Client: My target is a bacterial DUF6883 domain-containing protein: MKLPGRDRAFVPERKLTAYLLSLSHPVGRAKARFFHRFGFDASNTDLLRDELLALALARHADVARTEHTAYGTKYVVDGSLSTPSGDEVVVRTVWMIEKSEPDARRFVTAYPA

My starting nanobody is: QVQLVETGGGLVQAGGSLRLSCATSGFTYRIPLMGWYRQAPGKERELVASITYLGKIDYADSVKGRFTISRDNAKNTISLEMNSLKPDDTAVYYCNIVEVGRGPRQNWGQGTQVTVSS

Computed backbone of the complex, before any changes:
Amino acid sequence: MKLPGRDRAFVPERKLTAYLLSLSHPVGRAKARFFHRFGFDASNTDLLRDELLALALARHADVARTEHTAYGTKYVVDGSLSTPSGDEVVVRTVWMIEKSEPDARRFVTAYPA
Amino acid sequence: QVQLVETGGGLVQAGGSLRLSCATSGFTYRIPLMGWYRQAPGKERELVASITYLGKIDYADSVKGRFTISRDNAKNTISLEMNSLKPDDTAVYYCNIVEVGRGPRQNWGQGTQVTVSS
Repeated sequence: MKLPGRDRAFVPERKLTAYLLSLSHPVGRAKARFFHRFGFDASNTDLLRDELLALALARHADVARTEHTAYGTKYVVDGSLSTPSGDEVVVRTVWMIEKSEPDARRFVTAYPA
Repeated sequence: QVQLVETGGGLVQAGGSLRLSCATSGFTYRIPLMGWYRQAPGKERELVASITYLGKIDYADSVKGRFTISRDNAKNTISLEMNSLKPDDTAVYYCNIVEVGRGPRQNWGQGTQVTVSS
């Protein structure tokens, strides 16, 4: 099973700049250290955004887990990213289809798998 | 203003090969996630190959093993080598940013016609 409607995947810029790549964020800073180690930072957020979108669209990007909540459905999709350091890394990504916005597939988070 | 120009199409017999090229210009930052699309008469446009700036590649199942996407960031070009062509590959081929979310980021060009005869 693939992420339903994955052609509508969306990565909010603030999710990258204020959370996933923020070394000062109290919850996200461990994830930020991981991505910084491989060369992602605030100066190249476009690279990470595009790698995450490519992961969601990848032919072999199967949904590993689905979680139904009162506000919508979360989908876990595992895959690899190319990185500025030249390494490939395997990550777990989380995407959300909100009941109030059924046409969007909002990126929630990513971390090492 | 981003501009994308497709070239390299033509008429070829089944089993033959073609190389498409996409010249890109007007990006104010790194060239983003790019794709080759095709549209056959009466069908919806479909993504057949994609490549990120960092070189992560994906293919549609119908072309995997036969098509090879590549990019040359120094020349700002994206290429599609098409081998073992089949009549079902007949379509207009386009390159574009892989637009996800609520719509494409730019207008489609005229594309380049690929016709595969049996």

Where does it sit?

Consultant: The structures and the effects of every mutation are computational predictions, not measurements. Numbering runs sequentially along each chain, without an antibody scheme. The nanobody lies across the target's helical stretch from Asp46 to Leu57. CDR1 meets target Asp46 and Asp50, CDR2 reaches Glu51, Arg59 and the region from Ser80 to Glu88, and CDR3 touches the loop around Asp7.

Client: For the first trial, is P104L good or bad for binding?

Consultant: Bad, by prediction. Binder Pro104 in CDR3 has no stable contact, whereas leucine reaches target Asp7, Leu53 and Leu57. However, the pose shifts and binder Gly101 loses its backbone hydrogen bond to target Ala9. The loop may pay more to place the leucine than it gains.

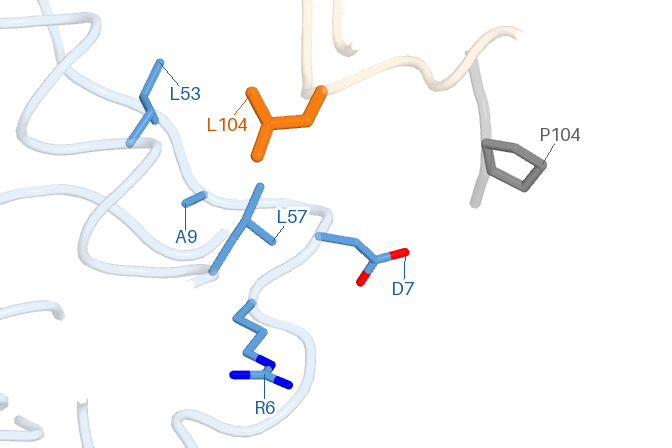
P104L near target Asp7, Leu53 and Leu57, with the old binder overlaid on the new pose, the old side chain gray, the new one orange and target residues blue. Throughout, dashed lines are the polar contacts of just the one model drawn; the text follows the consensus of the predictions, so the two can differ.

Client: Characterise the binding outcome of P32I.

Consultant: Predicted binding is greatly impaired. Binder Pro32 in CDR1 only grazes target Asp50, while isoleucine packs against Asp50 and Leu53. The pose moves, bringing binder Arg30 near the like-charged target Arg49 and costing packing on target Leu47, Glu51 and Ala54. That disturbance probably outweighs the gain.

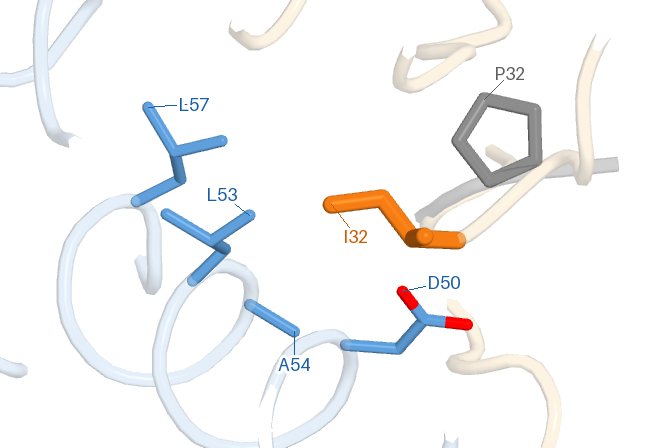
P32I near target Asp50 and Leu53, with the old binder overlaid on the new pose.

Client: Does G103P/P104L retain, exceed or fall short of the running best's binding?

Consultant: It is predicted to exceed it, and becomes the running best. Neither original residue has a steady contact. In a shifted pose, binder Pro103 rests on target Arg8, while Leu104 packs on target Asp7, Leu53 and Leu57 and forms a backbone hydrogen bond with Asp7. Since P104L alone does worse, replacing flexible glycine with proline plausibly shapes the loop to present the leucine.

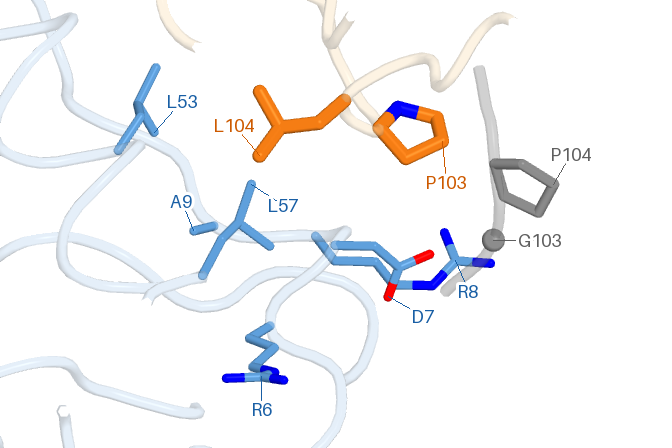
G103P/P104L near target Asp7, Arg8, Leu53 and Leu57, with the old binder overlaid on the new pose.

Client: Would ordering L33V/L54F give me a better binder than I have now?

Consultant: No, a much worse one is expected. At binder position 33, the shorter valine keeps target Ala54 but loses Leu57. In CDR2, phenylalanine at 54 gains target Leu47 but loses Phe40 and a backbone hydrogen bond to Glu51. The ring may fit poorly, though either mutation could be responsible.

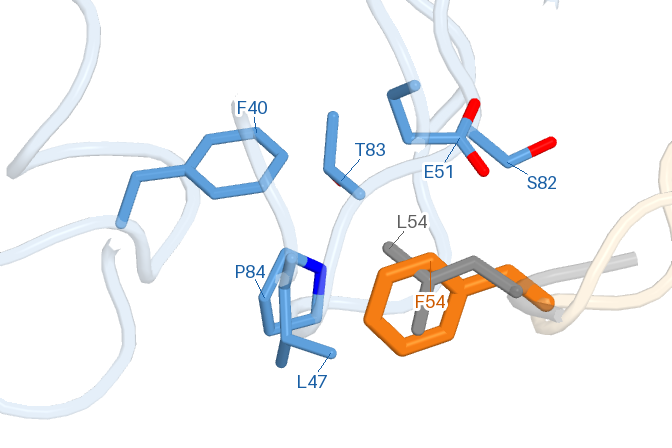
L54F with target Phe40, Leu47, Glu51 and Ser82 to Pro84.

Client: Is P32I/L104I good or bad for binding?

Consultant: The prediction is bad. Binder Ile32 adds target Leu53 to proline's Asp50 contact, while Ile104 keeps target Asp7 and Leu57 but loses Leu53. Binder Leu33 and Val98 also leave target Leu57. Hydrophobic packing appears looser, but this pair alone cannot assign the blame.

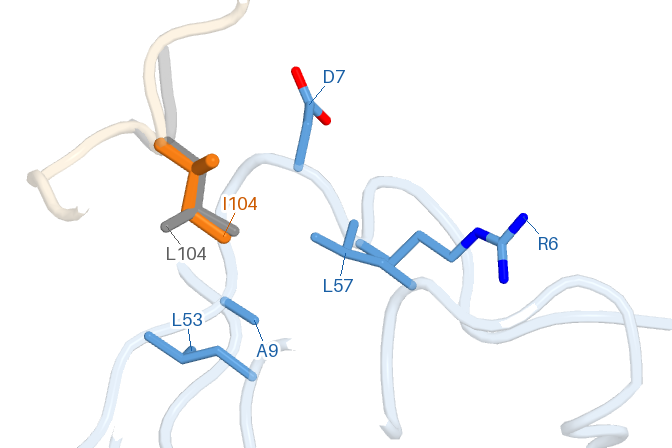
L104I with target Asp7, Leu53 and Leu57.

Client: How would you characterise P103A?

Consultant: Severely impaired binding, in the model. Alanine loses binder Pro103's contact with target Arg8, and packing on target Leu57 thins elsewhere. Alanine also restrains the backbone less, which fits a role for proline in shaping CDR3.

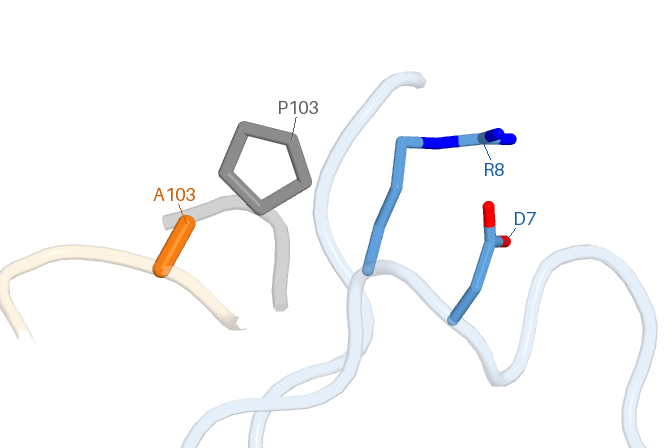
P103A with target Asp7 and Arg8.

Client: How does R102L/P103R compare with the running best?

Consultant: Its predicted binding falls far short. Binder Arg102 packs on target Phe10 and pairs with Glu101, whereas leucine finds no steady partner. Arginine at 103 gives up target Arg8 and only brushes target Asp103. Binder Leu104 also loses its backbone bond to target Asp7. Removing proline is a plausible cause, although both mutations may contribute.

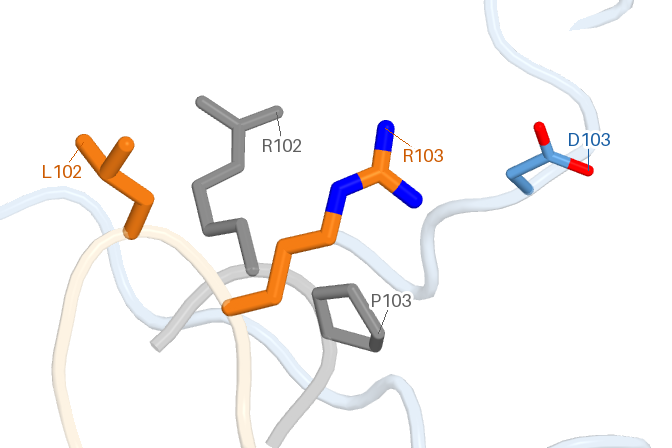
R102L/P103R near target Asp103, with the old binder overlaid on the new pose.

Client: Would K56M/L104M give me a better binder?

Consultant: No, it is predicted to be equivalent, so the running best stays. Methionine at binder position 56 keeps lysine's contacts with target Ser80, Ser82 and Glu88 and adds Leu81. Met104 reproduces leucine's contacts, presumably because a flexible hydrophobic chain can fill the same space.

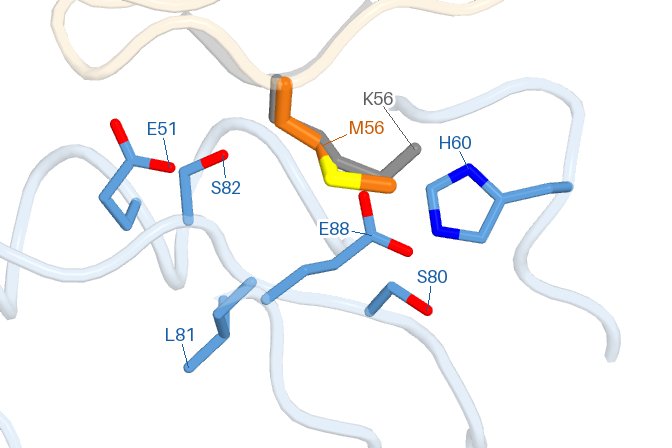
K56M with target Ser80, Leu81, Ser82 and Glu88.

Client: Good or bad for binding: P103L?

Consultant: Very bad, as computed. Leucine keeps proline's contact with target Arg8 and adds Phe10 and Ala104, although the binder's salt bridge from Asp61 to target Arg59 disappears. Alanine, arginine and leucine all accompany large losses here, suggesting that proline's backbone constraint matters more than extra contact.

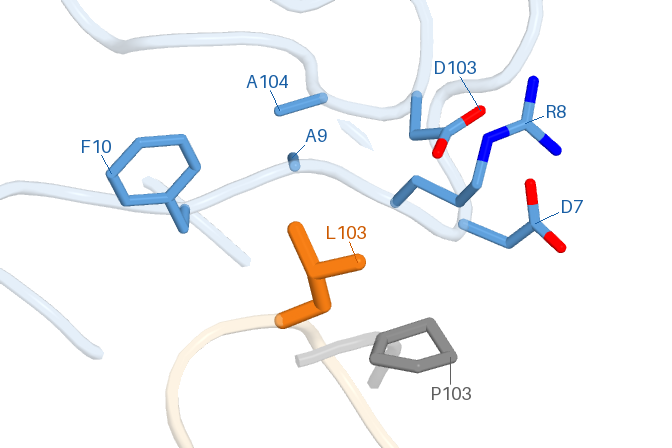
P103L with target Arg8, Phe10 and Ala104.

Client: What is the binding outcome of L104I by itself?

Consultant: The model shows greatly impaired binding. Isoleucine keeps leucine's contacts with target Asp7 and Leu57 but misses Leu53, and binder Val98 and Val100 lose their packing on the two target leucines. Isoleucine branches next to the backbone, unlike leucine and methionine, which may make it awkward here.

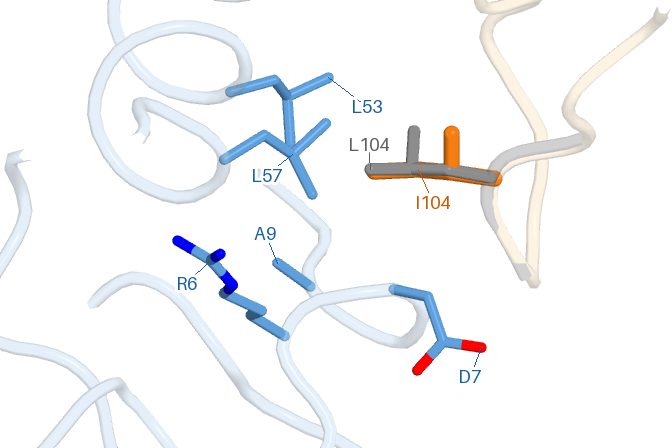
L104I with target Asp7, Leu53 and Leu57.

Client: Does K56A retain, exceed or fall short of the running best's binding?

Consultant: It is expected to retain it, and is not carried forward. Alanine loses lysine's packing on target Ser80 and Glu88 but keeps the backbone hydrogen bond to Ser82. With methionine also tolerated, this side chain seems to contribute little.

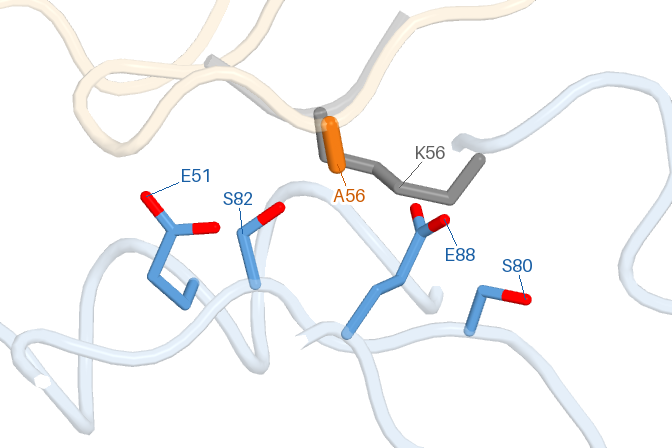
K56A with target Ser80, Ser82 and Glu88.

Client: Would P32I give me a better binder on the current background?

Consultant: Yes, a better one is predicted, and it becomes the running best. Isoleucine again adds target Leu53 to proline's Asp50 contact, now without moving the pose, although binder Val100 and Pro103 lose some packing. This mutation is strongly unfavorable in the starting design, so the remodelled CDR3 apparently sets a pose that accommodates it.

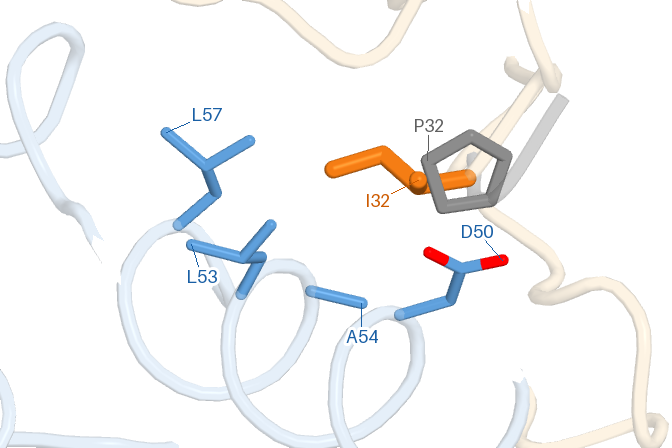
P32I with target Asp50 and Leu53.

Client: Is R102L alone good or bad?

Consultant: Neither, by prediction, so arginine stays. Leucine trades target Phe10 for Arg8 and Ala104. This tolerance points toward P103R as the problem in the earlier pair, though the background differs.

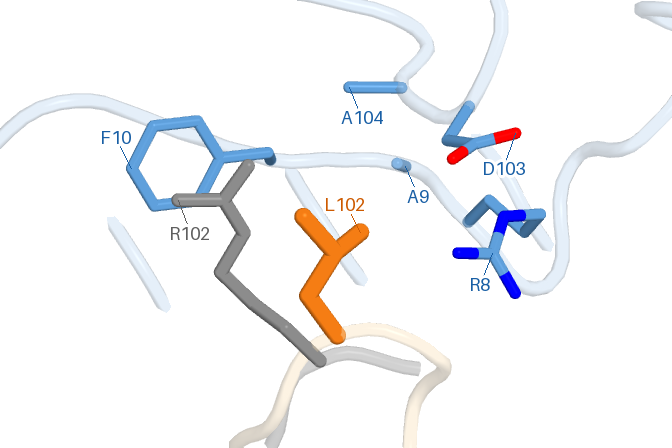
R102L with target Arg8, Phe10 and Ala104.

Client: Characterise the outcome of D58N.

Consultant: Modelled binding is impaired. Binder Asp58 in CDR2 packs on target Arg59 and His60 and hydrogen-bonds to His60, whereas asparagine only skims His60. The two side chains are similar in size, so the lost negative charge beside Arg59 is the likely cause.

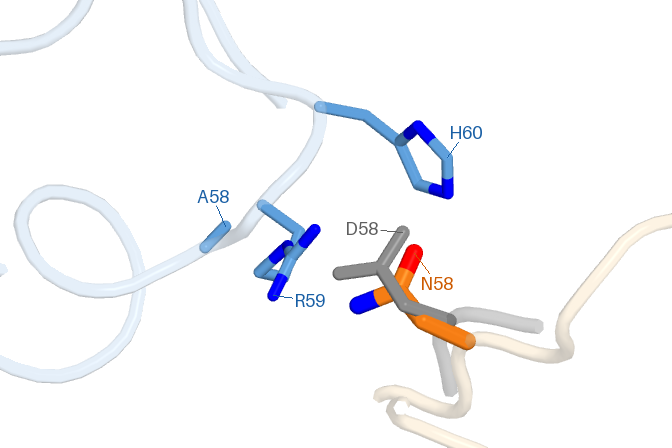
D58N with target Arg59 and His60.

Client: Where does V100L stand against the running best?

Consultant: It exceeds it in predicted binding and takes its place. Binder Val100 in CDR3 has only glancing contact with target Arg49 and Leu53, while the longer leucine settles against Arg49, perhaps along its hydrocarbon stem. Other contacts come and go, so that explanation is tentative.

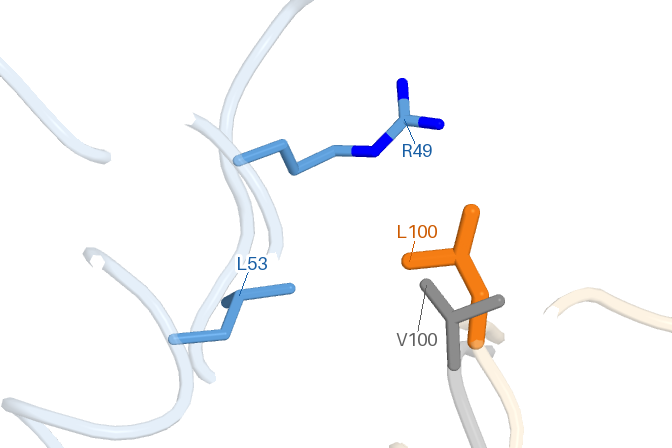
V100L with target Arg49 and Leu53.

Client: Would ordering Y53N/L100Y get me a better binder?

Consultant: No, the prediction is a worse one. At binder position 53, asparagine exchanges tyrosine's packing on target Leu47 for a hydrogen bond to Asp50. Tyr100 keeps target Arg49 and adds Leu53. Lost hydrophobic cover or the bulkier ring could be at fault, and this trial cannot separate them.

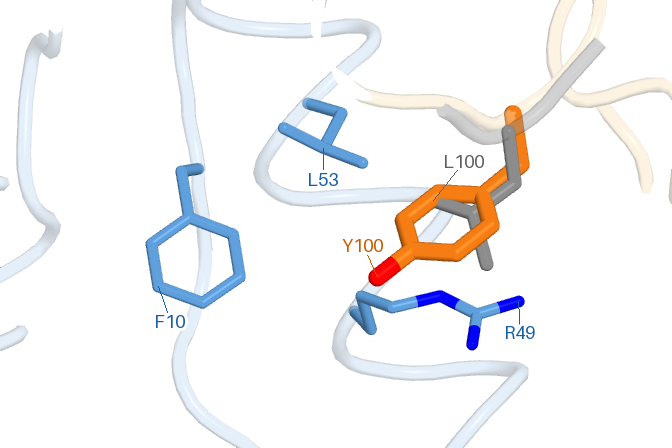
L100Y with target Arg49 and Leu53.

Client: Good or bad: D58E?

Consultant: Neither, as modelled, so aspartate stays. Glutamate keeps the hydrogen bond to target Arg59's backbone and adds packing from Ala58 to His60 and bonds to His60. Binder Asp61 meanwhile loses its salt bridge to Arg59, perhaps offsetting the gain.

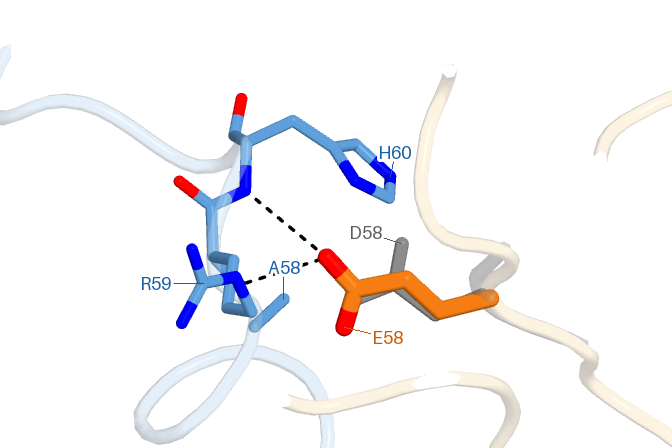
D58E with target Ala58, Arg59 and His60.

Client: And the binding outcome of D58Y?

Consultant: Predicted binding is impaired. Tyrosine rests against target His60 but loses the hydrogen bond to Arg59's backbone, and binder Asp61's salt bridge goes too. Both neutral replacements do worse while glutamate holds level, suggesting this position needs an acid.

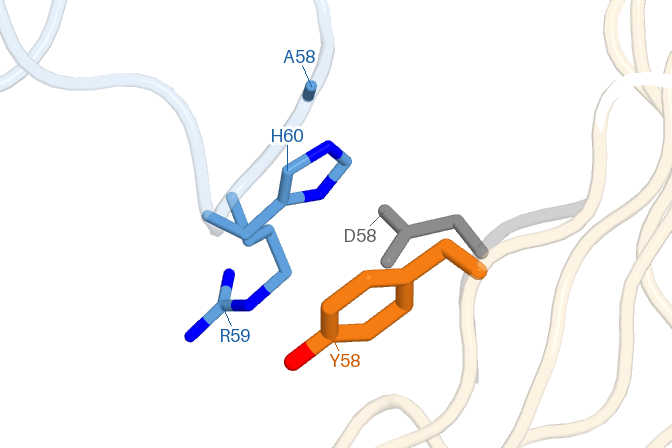
D58Y with target Arg59 and His60.

Client: Which design is best overall?

Consultant: The one carrying P32I/V100L/G103P/P104L. It has a confidently modelled interface and far better predicted binding than the start: QVQLVETGGGLVQAGGSLRLSCATSGFTYRIILMGWYRQAPGKERELVASITYLGKIDYADSVKGRFTISRDNAKNTISLEMNSLKPDDTAVYYCNIVELGRPLRQNWGQGTQVTVSS

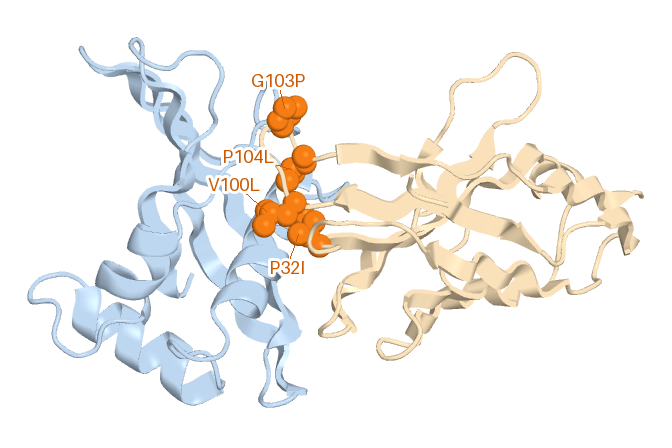
The final complex, with the target pale blue, the binder pale orange and side chains that differ from the start as orange spheres.

Client: So what does this target want from a binder?

Consultant: The predictions favor hydrophobic side chains along its helix, presented by a well-shaped CDR3. Binder Pro103 and Leu104 appear to work together, placing a backbone hydrogen bond at target Asp7 and packing on Leu57. With that pair present, Ile32 suits target Leu53 and Leu100 suits target Arg49. They also favor an acid at binder position 58, beside target Arg59 and His60.

Binder Arg30 and Asp61 supply salt bridges, and Thr52 a hydrogen bond, though none is varied here. Binder Leu33, Tyr53 and Leu54 are prudent to keep, with evidence only from paired mutations, while positions 56 and 102 look tolerant. The predictions argue against replacing Pro103, putting isoleucine at 104, neutralising position 58, or assuming that more contacts mean tighter binding.